Minibinder edits against a bS18 alanine N-acetyltransferase

The surface covered by this binder runs from a set of beta strands with exposed hydrophobic side chains, past a neighbouring helix, to loops rich in aromatic residues, with acidic groups scattered along the way. It belongs to the [ribosomal protein bS18]-alanine N-acetyltransferase from Betaproteobacteria.

Target sequence: MHQEDVDAVSGIEKTIYAFPWTAGNFTDCLTSGYRCHVLIRNDMLAAYGVQMPIMDEMHLLNLSVASEFQKLGIGKVLLNFLATDAVRHKASKMILEVRRTNLAAIFLYESSGFNQIGLRKNYYPASDCREDAIVMEMSL

Starting minibinder, 82 residues: MSFEEFLKEFEKKLEKLEKKVEDDNAGLSEFEELKDFVEERLEEFLDDPEELEKYEKRLFRVMKSFQYLQLEYFLKKMGRHP

In silico complex, binder last:
């Protein structure tokens, strides 16, 4: 992902999520040295990911697939690439948080080798309340 | 400054920054200042592999704590993402 990708990424983000990251948030990830990637299919931005190295850990902060490319295995393709990138960066594990109601994402992560290791209460915003997060980890 | 004194000062500055993040009083510049402090002092020890090896595990843990704090700061600013 480069700065010129941010407007396209932000546009997709707004169509997928109730609480999207802003273009400024994606720019901050790039300038802070986070590992940000895009997946191109048919000359279109199909997916993107953001992960942050913390010593021997890689924290997956965002993994998103554009609506027209969903249910085509694109999320798993990008996740496998991010895991390879994490190994090249000397990480021994990947860590993520996911909404407990996001069953599709939980299935993807479990089928890719992630295990549930904990719960963070009231982690995510939802309307006038907050939602719990499942903490998941994969050894690399 | 000795490696022991460096680690104690790093831990002290990190604890101070942790409180600022908790109180929503931290800014990006404070993270940059601590990063610069660490980088400048670590250059003094690059040519001393025995001293570095002696403190490697403590340094690893403090660096990890600093990076986790940076993550917490960004997630407060951006919002947590599914």
């Amino acid at each position: 992902m480069h700065q010129e990708d941010v407007d396209a990424v932000s546009g997709i983000e707004k169509t997928i999520y109730a609480f999207p990251w802003t273009a400024g948030n994606f720019t901050d990830c790039l300038t802070s040295g986070y590992r940000c990637h895009v997946l191109i299919r048919n000359d279109m931005l199909a997916a993107y990911g953001v992960q942050m190295p913390i010593m021997d850990e890689m924290h997956l902060l965002n993994l998103s697939v554009a609506s027209e490319f969903q249910k085509l295995g694109i999320g798993k393709v990008l996740l496998n690439f991010l895991a390879t990138d994490a190994v090249r960066h000397k990480a021994s594990k990947m860590i993520l948080e996911v909404r407990r109601t996001n069953l599709a994402a939980i299935f993807l992560y479990e089928s890719s080798g992630f295990n549930q290791i904990g719960l963070r209460k009231n982690y995510y915003p939802a309307s006038d309340c907050r939602e719990d997060a499942i903490v998941m980890e994969m050894s690399l | 400054m000795s490696f022991e004194e460096f680690l104690k000062e790093f831990e002290k500055k990190l604890e101070k920054l942790e409180k600022k993040v908790e109180d929503d009083n931290a800014g990006l510049s404070e993270f940059e200042e601590l990063k610069d402090f660490v980088e400048e002092r670590l250059e003094e020890f690059l040519d001393d592999p025995e001293e570095l090896e002696k403190y490697e595990k403590r340094l690893f843990r403090v660096m990890k704590s600093f990076q986790y704090l940076q993550l917490e700061y960004f997630l407060k600013k951006m919002g947590r993402h599914p």

All structures here were computed, and every statement about binding comes from a prediction rather than a measurement.

In the starting model, the binder's third helix lay across target M52, I54, M55, H59 and L61, while its C-terminal tail reached target E13, Y17, W21, Y123 and Y124. Each mutant was made from, and compared with, the working design, meaning the best one up to that point.

The first mutant was K64I+Q67H+Q70S, in helix 3. Binder K64 formed salt bridges with target D56 and E57, Q67 hydrogen-bonded to the backbone of target M55, and Q70 only grazed target Y34 and M52. It came out far behind in the prediction and was dropped. No reliable pose emerged. Losing the salt bridges and the backbone bond is a plausible cause, but no single edit can be blamed.

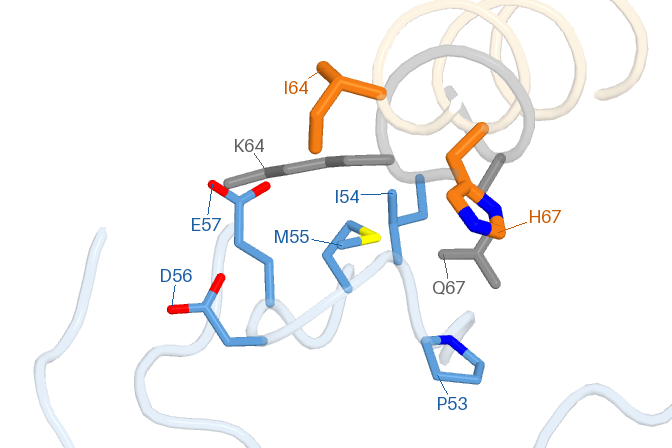
K64I and Q67H near target I54, M55, D56 and E57, with old side chains gray, new ones orange and target residues blue. Throughout, dashed lines are the polar contacts of just the one model drawn; only those that persist from model to model count as bonds in the text.

H81F changed a tail histidine that hydrogen-bonded to target E13 and Y124 and rested against Y17, W21 and N62. The modelled interaction got stronger, and this became the working design. The binder shifted, with F81 making a backbone-to-backbone bond to target Y123 and binder G79 trading target W21 for R130 as its hydrogen-bond partner. Since several contacts also vanished, the gain has no clear explanation.

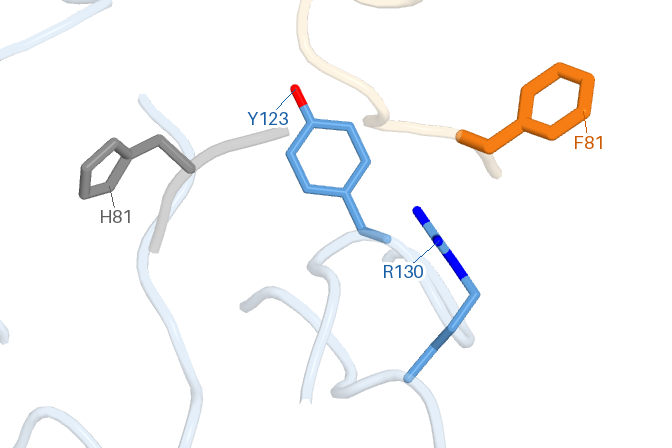
H81F with target Y123 and R130, the old binder overlaid on the new pose.

P82A replaced the terminal proline, then in faint contact with target K121 and Y123. This mutant was predicted to bind worse and was set aside. The alanine lay loosely near target Y17, V98 and N102, and binder G79 lost its bond to target R130. Proline's rigidity may have supported this particular arrangement of the tail.

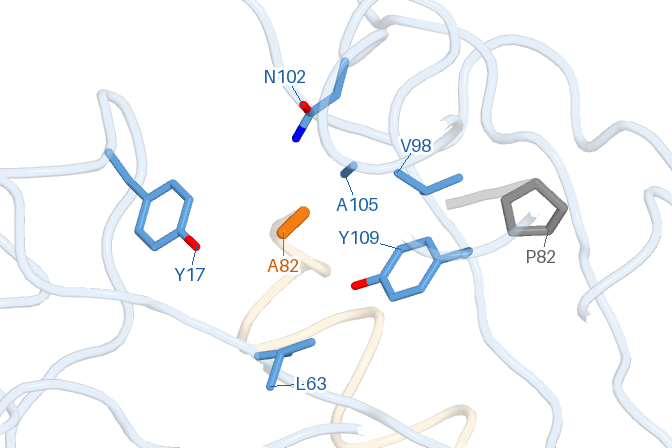
P82A with target Y17, V98 and N102, the old binder overlaid on the new pose.

F74M removed a helix 3 ring that sat among target W21, N25, C29, Y34 and L61. The edit was predicted to impair binding, so the working design stayed unchanged. Methionine touched target D28 and Y34, and although binder M78 regained target C29, the bond from binder G79 to target R130 disappeared. In this pose the ring probably filled the site more fully.

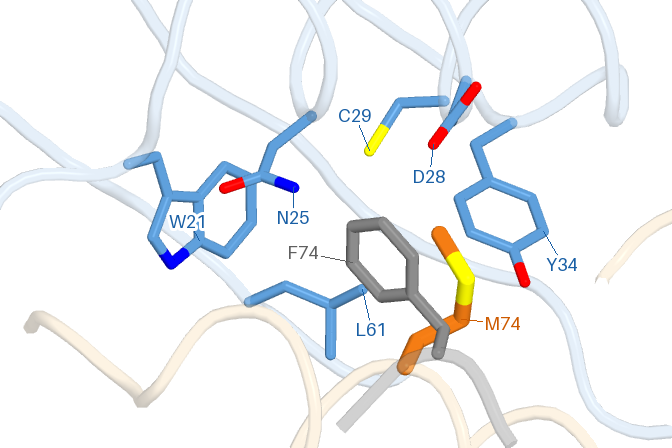
F74M among target W21, N25, D28, C29, Y34 and L61.

Next came L75V+K77R+R80K. Binder L75 brushed target Y123, K77 formed a salt bridge with target D28, and R80 lay against target Y123 and Y124. The modelled interaction got much weaker, and the mutant was discarded. R77 found no lasting partner, V75 and K80 made only glancing contacts, and binder L71 left target L61. Preserving charge did not preserve contacts, perhaps because arginine's flat end group and lysine's compact amine suit different surroundings, though the edits were not separated.

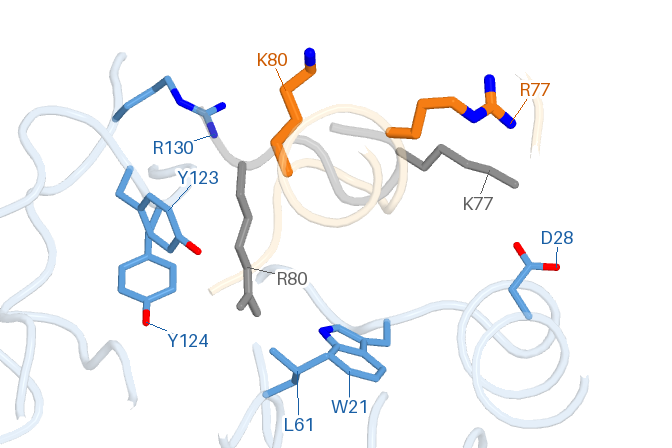
R80K and K77R with target D28, Y123, Y124 and R130.

L71K+F74M+F81R spanned helix 3 and the tail. L71 nestled against target M52, I54, H59 and L61, F74 occupied the site by target W21 and Y34, and F81 had its backbone bond to target Y123. The combination came out ahead in the prediction, and all three edits were carried forward.

The pose shifted again. K71 kept the leucine's packing partners and added a hydrogen bond to target H59 and a salt bridge to E97, despite the nearby positive charge of target R120. Lysine can do both because its charge sits at the end of a hydrocarbon stem. R81 occupied the histidine's original site, pairing with target E13, lying against Y17, W21, L61 and N62, and bonding to Y124 and the F19 backbone. M74 touched target D28 and Y34, while the backbones of binder M78 and G79 bonded to target W21. Since F74M alone had lost, the basic residues are the likelier source of the gain, but neither was isolated.

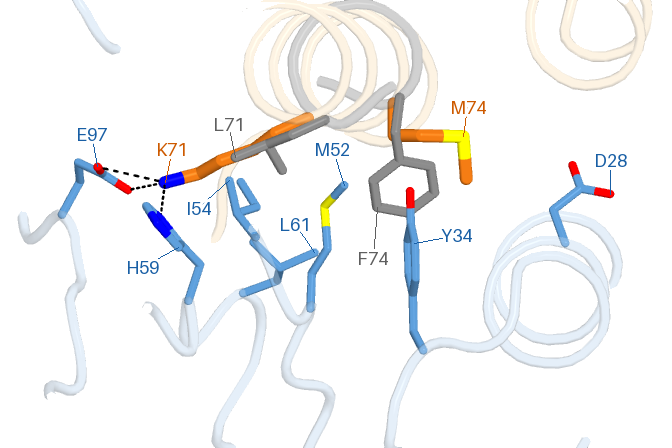
L71K and F74M with target D28, Y34, M52, I54, H59, L61 and E97.

S2G altered a serine near the binder's N-terminus that had no lasting contact with the target. The prediction was essentially unchanged, and the edit was not kept. Glycine made no contact either.

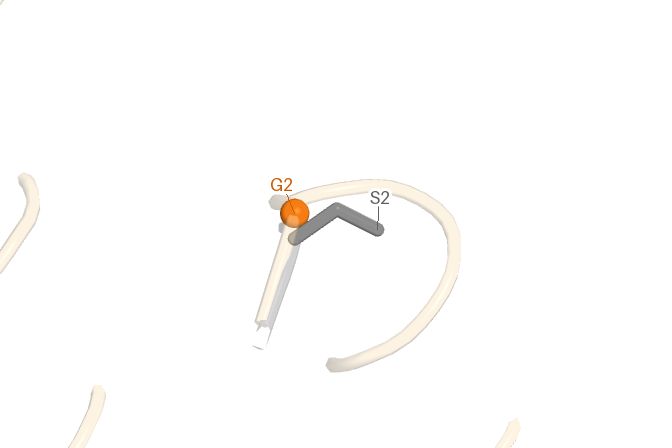
S2G, with no target residue near enough to draw.

M63I exchanged a helix 3 methionine resting on target M55. The mutant came out level in the prediction, so methionine stayed. Isoleucine rested on the same residue, suggesting that either hydrophobic shape serves here.

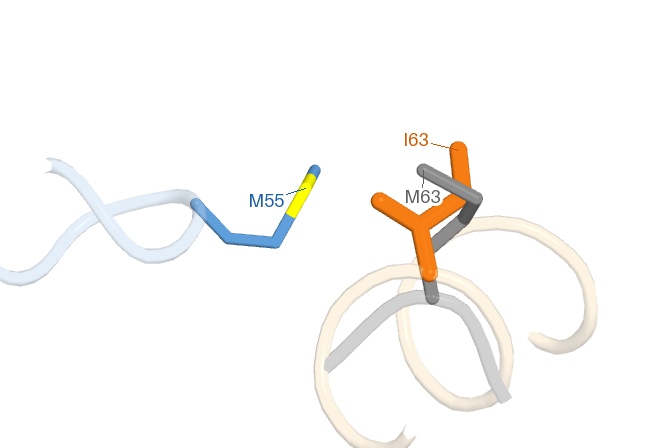
M63I beside target M55.

E32S, in helix 2, removed a glutamate without a stable target partner. Predicted binding held steady, and the working design was retained. The serine also left the target alone.

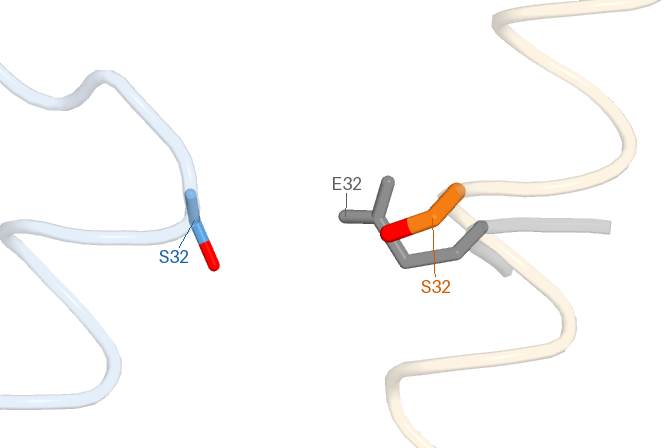
Binder E32S near target S32.

Q70E placed a charge on helix 3, where the glutamine now leaned on target M52. This edit was predicted to improve binding and joined the working design. E70 kept that contact and both packed against and hydrogen-bonded to target Y34. A carboxylate accepts a hydrogen bond from a tyrosine hydroxyl more strongly than an amide does, which probably explains the gain from so small a change in shape.

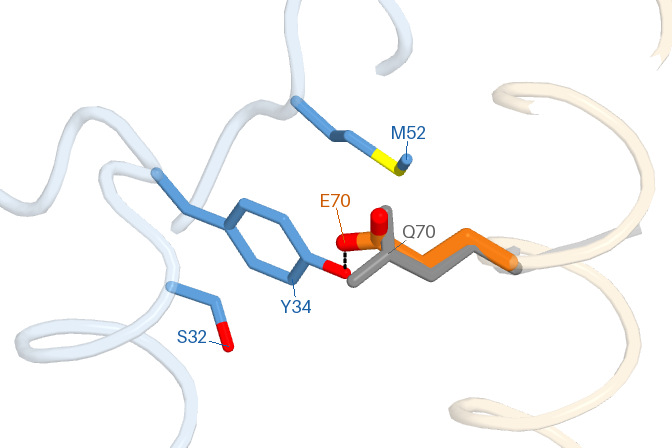
Q70E with target S32, Y34 and M52.

In M63I+M74Q+R81E, the outgoing residues were M63 on target M55, M74 on target D28 and Y34, and R81 in the aromatic site beside target E13. The mutant fell behind in the prediction and was rejected. I63 kept its contact and Q74 bonded to target S32, but E81 abandoned the site to pair with target R130, and binder M78 lost its bond to target W21. Repulsion between E81 and target E13 is a reasonable suspect. M63I alone had been neutral, but M74Q may have contributed.

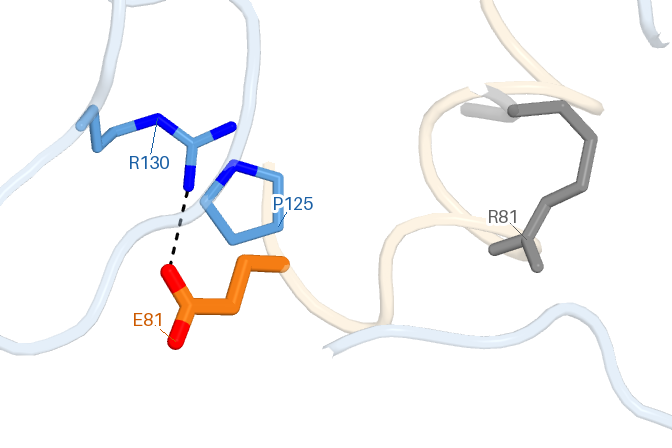
R81E with target P125 and R130, the old binder overlaid on the new pose.

P82A was then tried again, with the proline now lying against target Y17 and R99. The modelled interaction stayed about as strong, and proline was kept. Alanine merely skimmed the target around E97 and V98, while binder R81 gained contact with target P20. With R81 holding the tail, proline may have mattered less than it had beside F81.

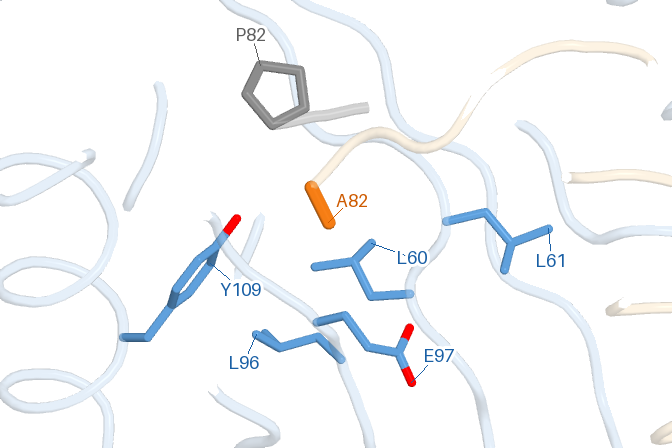
P82A with target L61, E97 and Y109, the old binder overlaid on the new pose.

K71V shortened the lysine that crossed target M52, I54 and L61 and bonded to H59 and E97. The mutant was predicted to bind far worse, so lysine stayed. The binder could not be placed reliably. Lost charge is probably only part of the reason, since leucine had supported a defined pose. Valine is shorter than either, and its beta branching is less favorable in a helix.

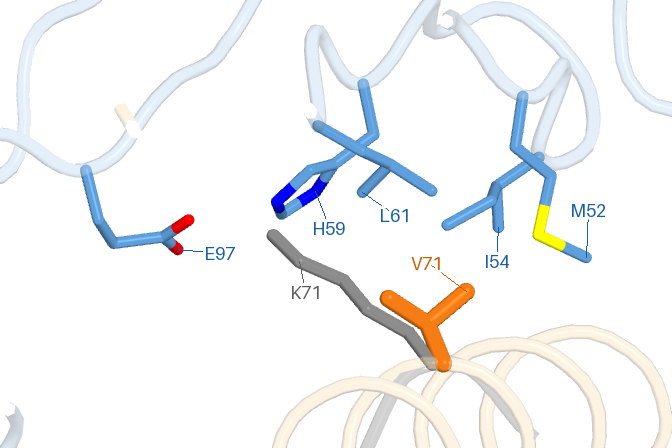
K71V with target M52, I54, H59, L61 and E97.

K13R swapped a helix 1 lysine that did not engage the target. It made no real difference to predicted binding and was left out. Arginine was likewise away from the interface.

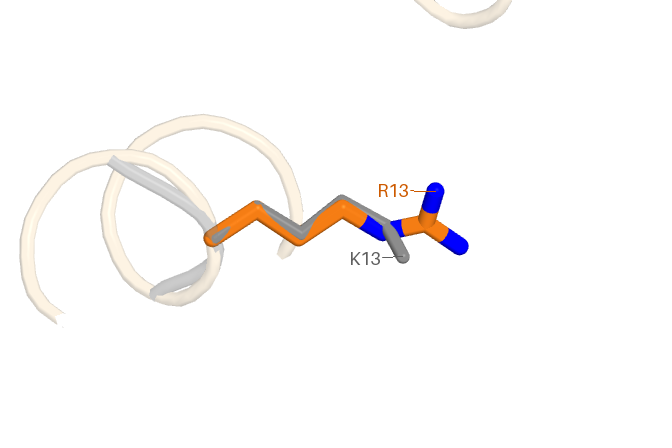
K13R, with no target residue within drawing range.

E32L revisited the helix 2 glutamate, which now lightly touched target T31 and S32. The prediction was roughly a tie, and glutamate remained. Leucine made the same light contacts, apparently too peripheral to benefit from being hydrophobic.

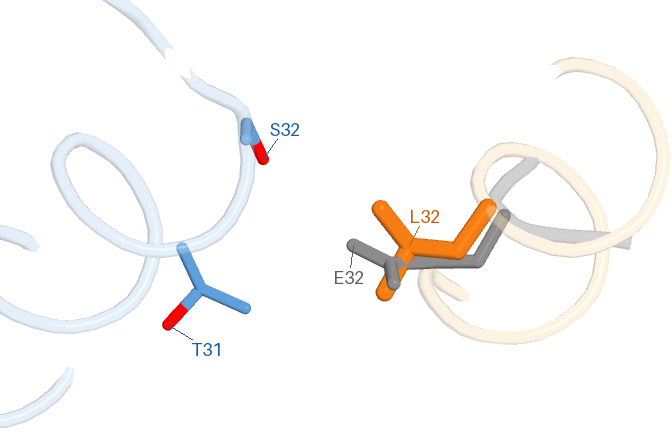
Binder E32L beside target T31 and S32.

L59N replaced a helix 3 leucine that had no consistent target contact. The mutant was predicted to bind about equally well and was not adopted. Asparagine found no partner on the target either.

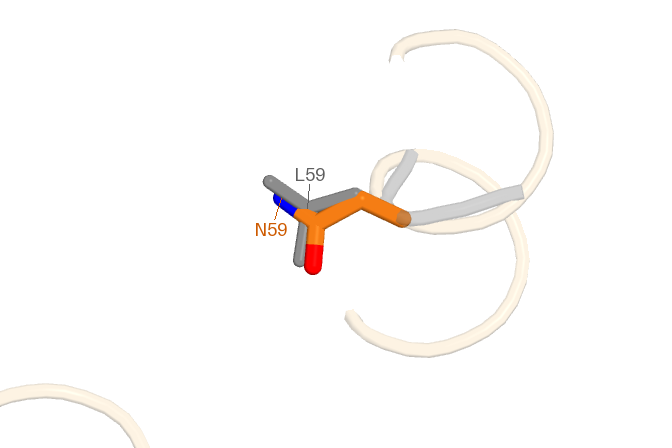
L59N, with no target residue close enough to show.

K8D+D24G+P82A combined edits at two noncontacting positions, in helix 1 and a loop, with removal of the proline on target Y17 and R99. Modelled binding was much the same, and the working design stood. D8 and G24 stayed off the target, and A82 made only faint contacts around target V98 and R99, again suggesting that this tail could do without proline.

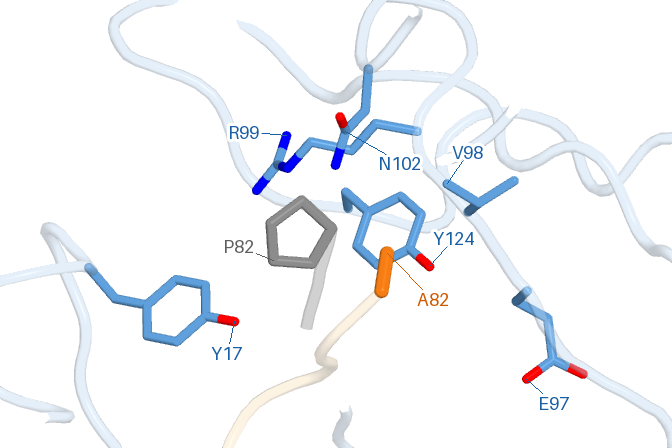
P82A with target Y17, E97, V98, R99, N102 and Y124.

The best design overall was the one obtained with Q70E. Relative to the start it carried Q70E+L71K+F74M+H81R, and it was predicted to bind far better, with a confidently modelled interface.

Final sequence: MSFEEFLKEFEKKLEKLEKKVEDDNAGLSEFEELKDFVEERLEEFLDDPEELEKYEKRLFRVMKSFQYLEKEYMLKKMGRRP

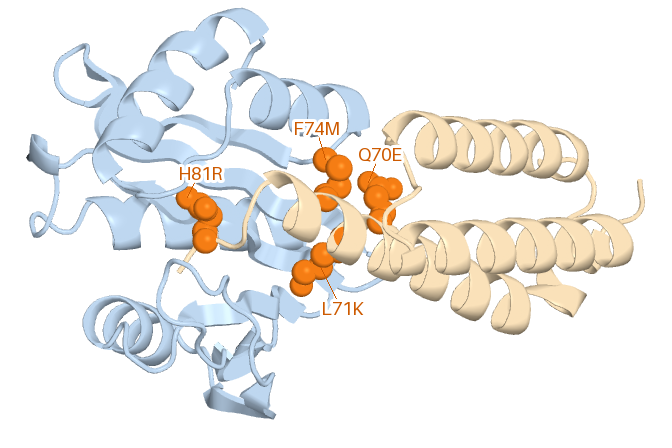
The whole final complex, with the target pale blue, the binder pale orange and side chains that differ from the start as orange spheres.

The predictions favored a binder whose third helix and tail combine hydrophobic packing with charges placed against the target's acidic residues. At binder position 71 that meant a long side chain, best as lysine, covering target M52, I54 and L61 and reaching H59 and E97. At 81 the best design had arginine between target E13 and the rings of Y17 and W21, although phenylalanine had beaten histidine in another pose. Glutamate at 70, bonded to target Y34, was a gain demonstrated on its own.

Around these, the favored design kept K64 against target D56 and E57, Q67 on the target M55 backbone, Y68 by target I54 and E57, hydrophobic residues at 60 and 63 over target M55, M78 by target W21, and R80 on target Y123 and Y124. Position 74 held a sizeable hydrophobic residue, with methionine succeeding only alongside K71 and R81. The predictions argued against valine at 71 and, less directly, against an acid at 81, stripping the polar contacts at 64 and 67, or treating lysine and arginine as interchangeable at the interface. Proline at 82 mattered only in the F81 design, and edits away from the interface brought no predicted gain.